# Minibinder variants against a PKD domain-containing protein

The target was a PKD domain-containing protein from Microbacteriaceae.

Target sequence: MVTLDDIARFRPAPGIQRMEPDGWVVVGLPANIYAIANAELVPGTLLELPAEVRFTPVGFRWDYGDGSTATLTTKGGTWRALGLSEFDPTPTSHIYRAPGSYTIRLSIVYRAEYRLEDGPFAPIAGTITLPANELHITAGGAKTVLVDRDCTVAPAGPGC

Starting binder: SLLNENLLMANKHNLLFVMIDGDDVTLFRWSIEEQKTRTYTGELREENDRSVVDFENIRLEAVRDGDRLRVKVYVDGELVIDAEQLEPI

Predicted starting complex, target first:
Amino acid sequence: MVTLDDIARFRPAPGIQRMEPDGWVVVGLPANIYAIANAELVPGTLLELPAEVRFTPVGFRWDYGDGSTATLTTKGGTWRALGLSEFDPTPTSHIYRAPGSYTIRLSIVYRAEYRLEDGPFAPIAGTITLPANELHITAGGAKTVLVDRDCTVAPAGPGC
Amino acid sequence: SLLNENLLMANKHNLLFVMIDGDDVTLFRWSIEEQKTRTYTGELREENDRSVVDFENIRLEAVRDGDRLRVKVYVDGELVIDAEQLEPI
């Protein structure tokens, strides 16, 4: 039985997190934080045979740096890709409640499958958790909000 | 430390967020089309700073000037940021 220890030399490319807006946050409004992580096929040698390991992201563990954490099964996406307006909540967004500087950390949970030569994929028990990049952000409160956006188009937007 | 008295402006093309931290004034411009932030910085002059954290008035002006957007930020009537772009918003 192939185990996670048996595939220790196989690793996916590092995952990526991004955010909108990039680098800054308005206190009390959603910051859209999302991941870029895809299933990945990694070639190598296993049991003295040519092999491939398929890593599939199955979980996303965020630490937002303000004492909040989330464990999610979706990577999210940009506001545009989700068909949302700026500052709309997203499945992976977060609201900061205090001004300050924060570091956002993401760990991505993968499941693995292997195949030898051109054989069928077989599952490997367990998961591997790997860190993505950090995001460094500045959060500030907004006292005055000026909006030139039609509230009928973006009813949840600033000033609506 | 950041103040809780910053300015947010939103239109169809940009989110503009002015943050003030002591003498440092920062304008963040998120372009909706580009999905990217540009950052502009300025500094309050001492004669405008009765206390680094105790000012009452921030004014942002955004004006189209040909193919450019010109954004000015004033703190207590003093110009602290004057930013230009080659393309309008």

All structures were computed, and every effect on binding was judged from those predictions rather than measured.

## The binder's first two strands

The first variant combined Phe17Met + Thr39Val + Leu86Lys. Binder Phe17, on strand 2, lay against target Trp24, Val26, Gly140, Gly141 and Ala142, while the other two residues had no steady contact. These swaps were predicted to disfavor binding. Met17 kept only target Trp24, and binder Leu8 traded its backbone hydrogen bonds with target Thr144 and Leu146 for pairing with Lys143. This suggested a slipped strand, though no single swap could be blamed.

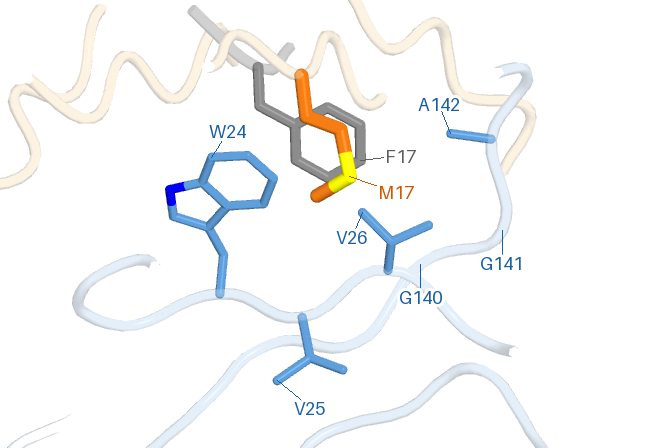
Phe17Met near target Trp24, Val26 and Gly140 to Ala142, with the old side chain gray, the new one orange and target residues blue. Each close-up shows one of several predicted models, with close polar atoms joined by dashes; the discussion ignores those that don't recur across predictions.

Phe17Met was then tried alone, replacing the ring on that same largely nonpolar patch. It pushed predicted binding downward. The binder shifted, and Met17 reached target Trp24, Val26 and Gly140 but not Gly141 or Ala142. In this background, the flexible chain probably covered the patch less fully than the ring had.

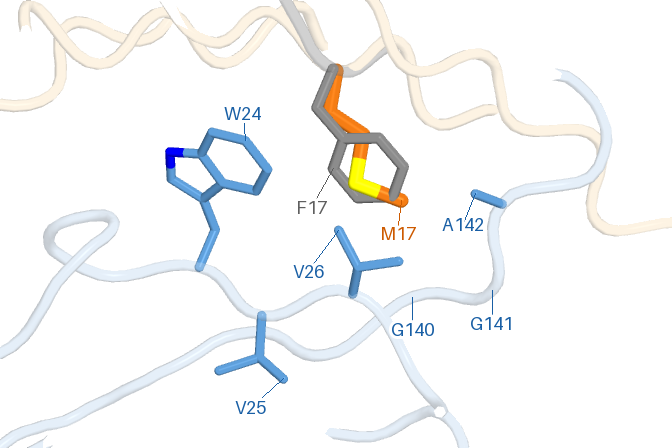
Phe17Met beside target Trp24, Val26, Gly140, Gly141 and Ala142.

Met9Ile changed a strand 1 residue that rested on target Leu146. This variant performed far better than the parent sequence in the predictions. Ile9 still met target Leu146, but the binder moved: its Asn11 and His13 reached target Gly159, and its Asn6 gave up backbone pairing with target Gly141 and Lys143. Isoleucine branches close to the backbone and favors strands, so it may have steadied the edge that paired with the target. This variant became the parent sequence.

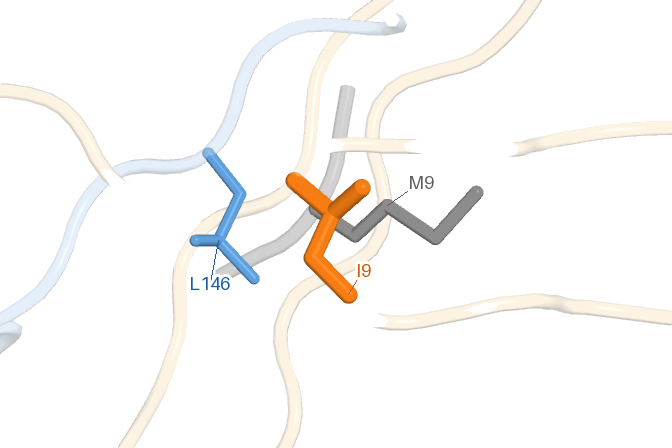
Met9Ile next to target Leu146.

## The loops and the target's C-terminal end

In Ile32Thr + Gln85Thr + Glu87Asp, binder Ile32 had touched target Glu86 and made a backbone hydrogen bond to target Arg80. Binder Gln85 had lain on target Thr144 and Leu146, and binder Glu87 had no steady partner. Of the two designs, the parent sequence was by far the better predicted binder. Thr32 hydrogen-bonded to target Glu86 and binder Glu33 gained a salt bridge to target Arg80, but Thr85 lost touch with the target. The new polar contacts apparently did not make up for the lost packing.

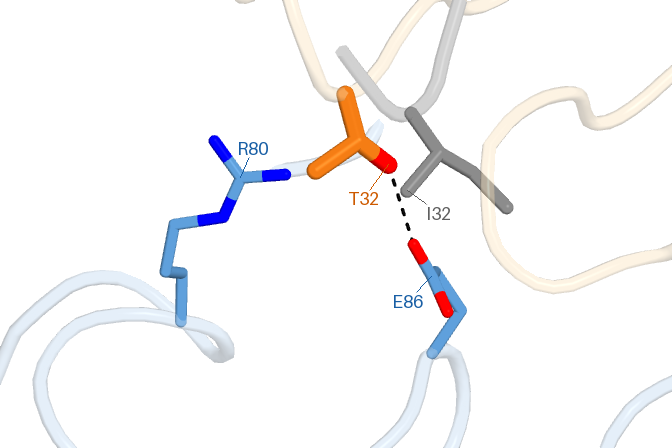
Ile32Thr with target Arg80 and Glu86.

Asn11Asp altered a strand 1 residue that sat against target Asp148 and Gly159, hydrogen-bonding to the latter's backbone. The swap strongly disfavored binding in the model. Asp11 made only a backbone hydrogen bond to target Arg149, and the following binder loop lost contacts with target Gly159 and Cys160. Aspartate lacks the amide's hydrogen-bond donor, and its charge was probably unwelcome beside target Asp148.

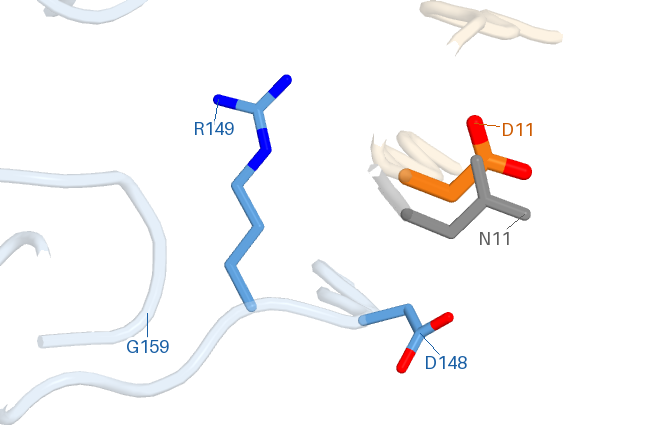
Asn11Asp among target Asp148, Arg149 and Gly159.

Next came Lys12Tyr + Ile32Val + Arg70Val. Binder Lys12 had touched target Cys160 and hydrogen-bonded to its backbone, Ile32 had met target Arg80 and Glu86, and Arg70 had rested against the like-charged target Arg149. Together the swaps drove predicted binding sharply downward. Tyr12 and Val70 found no steady partners, and Val32 kept only target Glu86. Any relief from separating the arginines seemed to be outweighed by the lost contacts.

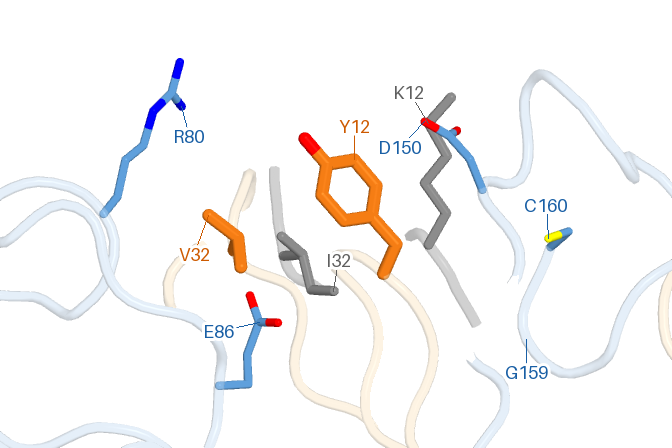
Lys12Tyr and Ile32Val with target Arg80, Glu86, Gly159 and Cys160.

Ile9Leu + Lys12Leu + Ile89Val changed the binder's contacts with target Leu146 and Cys160, along with its unengaged last residue. The variant was predicted to perform far worse than the parent sequence. Leu9 only grazed target Val145 and Val147, Leu12 made no steady contact, and binder Leu8 lost its backbone pairing with target Thr144 and Leu146. This fitted a preference for isoleucine at position 9, although the swap was not tested alone.

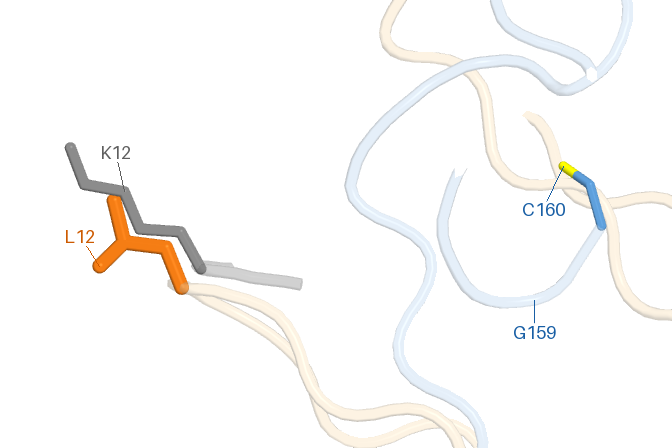
Lys12Leu near target Gly159 and Cys160.

## The binder's last strands and the Trp24 face

Glu84Trp replaced a strand 9 residue that formed a salt bridge with target Arg149 and paired through its backbone with target Val147. The parent sequence was much the stronger predicted binder of the pair. Trp84 had no steady contact, so even the backbone pairing was gone. The bulky, neutral ring could not replace the charge pair and may have kept the strand from settling against the target.

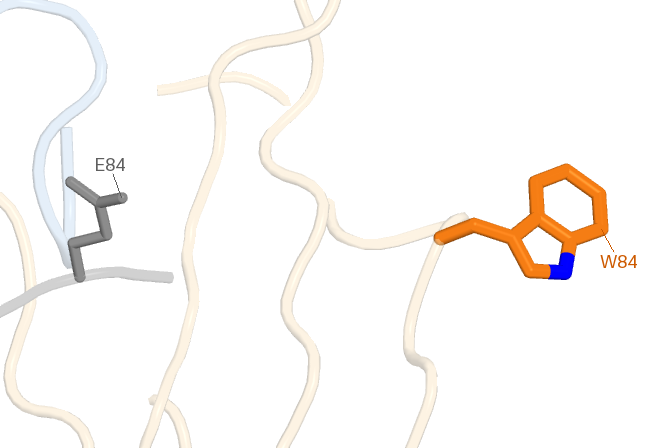
Glu84Trp, with the old binder laid onto the new pose and no target residue close enough to draw.

In Phe17Ile + Lys36Tyr + Asp82Gln, binder Phe17 had covered the patch around target Trp24, and Lys36 had brushed target Asp22. Binder Asp82 had paired through its backbone with target Arg149, close to the like-charged target Asp150. The combination was predicted to disfavor binding heavily. No reliable placement of the binder emerged, so contacts could not explain the result.

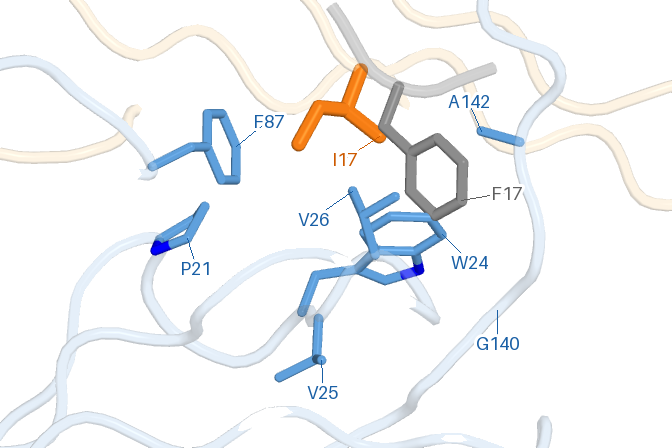
Phe17Ile with target Trp24, Val26, Gly140 and Ala142.

Val71Ala shortened a strand 8 side chain that leaned on target Leu146. It sent predicted binding steeply downward. Ala71 made no steady contact, and the shifted binder also lost contacts with target Trp24, Gly159 and Cys160. A lone methyl group probably left a gap in the nonpolar packing around target Leu146.

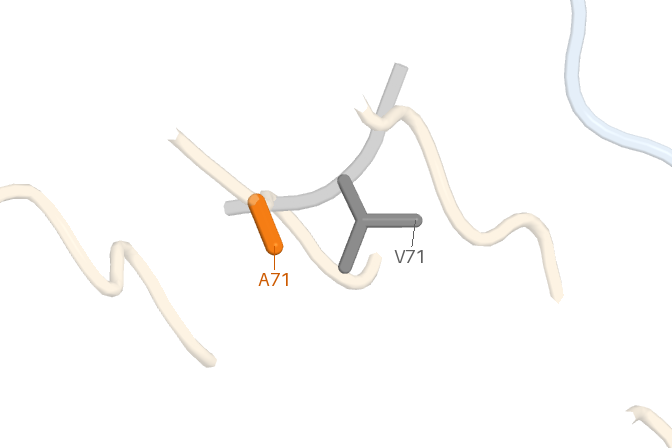
Val71Ala, with the old binder laid onto the new pose and no target residue near enough to show.

Phe17Val + Arg70Tyr + Glu84Phe replaced the binder's ring on target Trp24 and two residues touching target Arg149, with Glu84 also pairing to target Val147. This variant fell far short of the parent sequence in the predictions. Its position on the target was too uncertain to read contacts from. Losing the Glu84 salt bridge may have contributed, as with Glu84Trp.

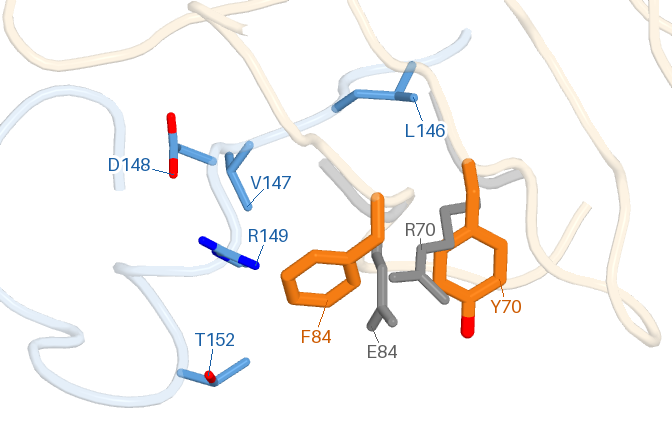
Glu84Phe and Arg70Tyr near target Val147, Asp148 and Arg149.

His13Gln + Phe28Trp + Leu86Met touched three regions. Binder His13 had lain on target Gly159 and Cys160, and Phe28 on target Trp24, while Leu86 had touched target Val147 and paired with the backbone of target Val145. Between the two designs, the predictions favored the parent sequence by a wide margin. The variant gave no dependable complex, leaving the cause unresolved.

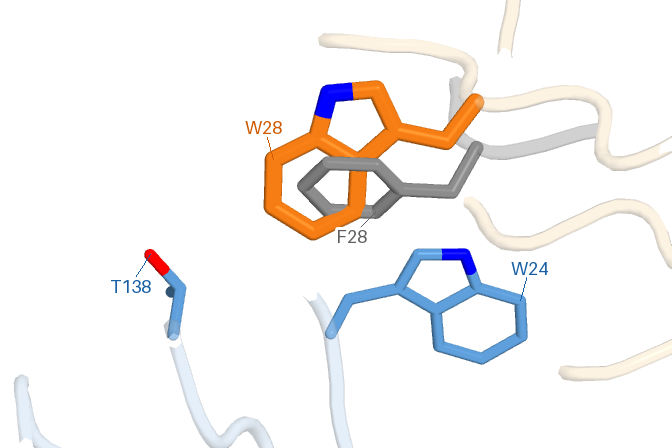
Phe28Trp beside target Trp24 and Thr138.

Met19Gln changed a strand 2 residue resting on target Thr138. The swap was computed to work strongly against binding. Gln19 made no steady contact, and binder Leu8 again slipped from target Thr144 and Leu146 to Lys143. A polar amide probably could not supply the nonpolar contact that helped keep the binder aligned.

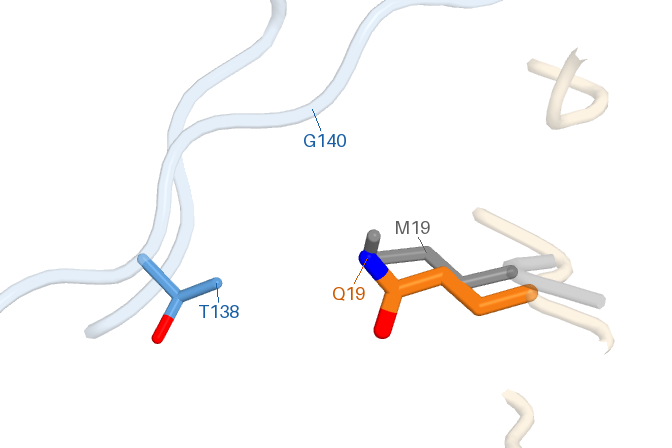
Met19Gln with target Thr138 and Gly140.

## Along the target's 143–150 stretch

Lys12Glu reversed the charge of the binder loop residue that hydrogen-bonded to target Cys160. It pushed predicted binding far downward. Glu12 instead touched target Cys151 and sat close to target Asp150. Repulsion from that aspartate, together with loss of the lysine's hydrogen bond, was the likely reason.

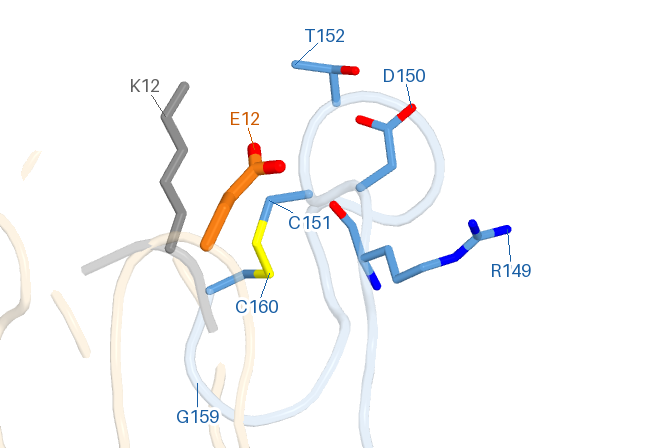
Lys12Glu near target Asp150, Cys151 and Cys160.

In Glu5Val + Asn11Thr + Glu87Asp, binder Glu5 had touched target Lys143 and hydrogen-bonded to target Thr144. Binder Asn11 had met target Asp148 and Gly159, and binder Glu87 had no steady partner. The variant was predicted to perform much worse than the parent sequence. It could not be placed with confidence, so the effect of changing polar contacts at both ends of strand 1 remained a guess.

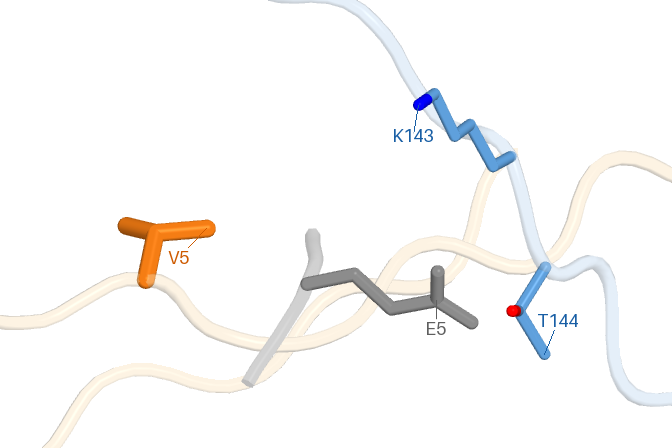
Glu5Val with target Lys143 and Thr144, the variant laid onto the earlier design's pose.

Lys36Ala + Ile81Leu + Leu86Ile changed two binder residues that only skimmed target Asp22 and Asp148, respectively, and one that engaged target Val145 and Val147. The parent sequence was easily the better binder in the predictions. Ala36 still skimmed target Asp22, but Leu81 and Ile86 had no steady contacts, and strand 1 lost contacts with target Leu146 and Asp148. Position 86 had the most to lose, making it a plausible but unproven cause.

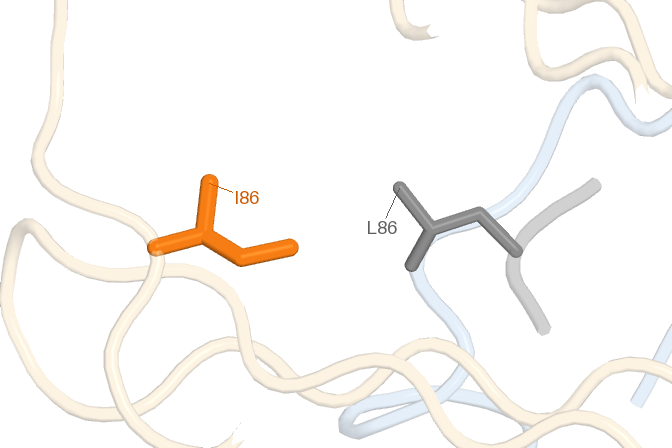
Leu86Ile, with the old binder laid onto the new pose and no target residue within drawing range.

In Ala10Ser + Phe17Met + Ile81Thr, binder Ala10 had paired through its backbone with target Leu146 and Asp148. Binder Phe17 had covered the patch around target Trp24, and Ile81 had brushed target Asp148. These swaps were predicted to favor binding. Ser10 kept the pairing and hydrogen-bonded to the backbone of target Gly159, a contact that binder Asn11 gave up. Met17 retained the patch except for target Gly141, Thr81 stayed marginal, and binder Phe28 and Ile32 reached target Thr138 and Pro158, respectively. The serine hydroxyl may have helped, but no swap could be credited alone, and Phe17Met had been unfavorable in the starting background. All three were carried forward.

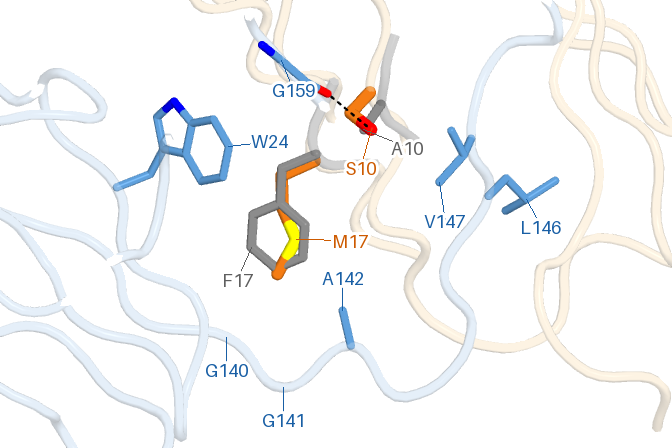
Phe17Met and Ala10Ser with target Trp24, Ala142, Leu146 and Gly159.

## The resulting interface

The best design was Met9Ile + Ala10Ser + Phe17Met + Ile81Thr. It had a confidently modelled interface and was predicted to bind far better than the start.

Final binder: SLLNENLLISNKHNLLMVMIDGDDVTLFRWSIEEQKTRTYTGELREENDRSVVDFENIRLEAVRDGDRLRVKVYVDGELVTDAEQLEPI

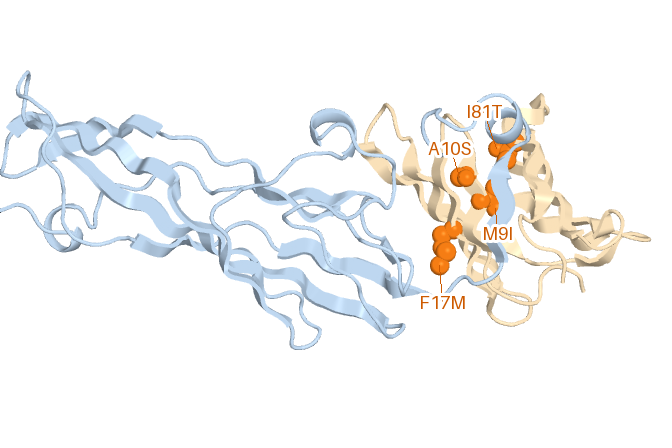
The final complex, with the target pale blue, the binder pale orange and side chains that differ from the start as orange spheres.

The predictions favored a binder that paired its backbone with the target's Thr144 to Arg149 stretch, using positions 8 and 10 in strand 1 and positions 82, 84 and 86 near its C-terminus. Around target Leu146 they favored branched nonpolar side chains, with isoleucine at binder position 9 and valine at 71. The face around target Trp24, Val26 and Thr138 was covered by binder Leu8, Leu15, Met17, Met19, Phe28 and Trp30. Position 17 took phenylalanine or methionine, depending on the surrounding sequence.

Toward the target's C-terminal end, the predictions favored neutral hydrogen-bonding residues at binder positions 10 and 11, lysine at 12, and glutamate at 84 near target Arg149. They disfavored acids at 11 or 12 near target Asp148 and Asp150, a bulky aromatic at 84, alanine at 71 and a polar amide at 19.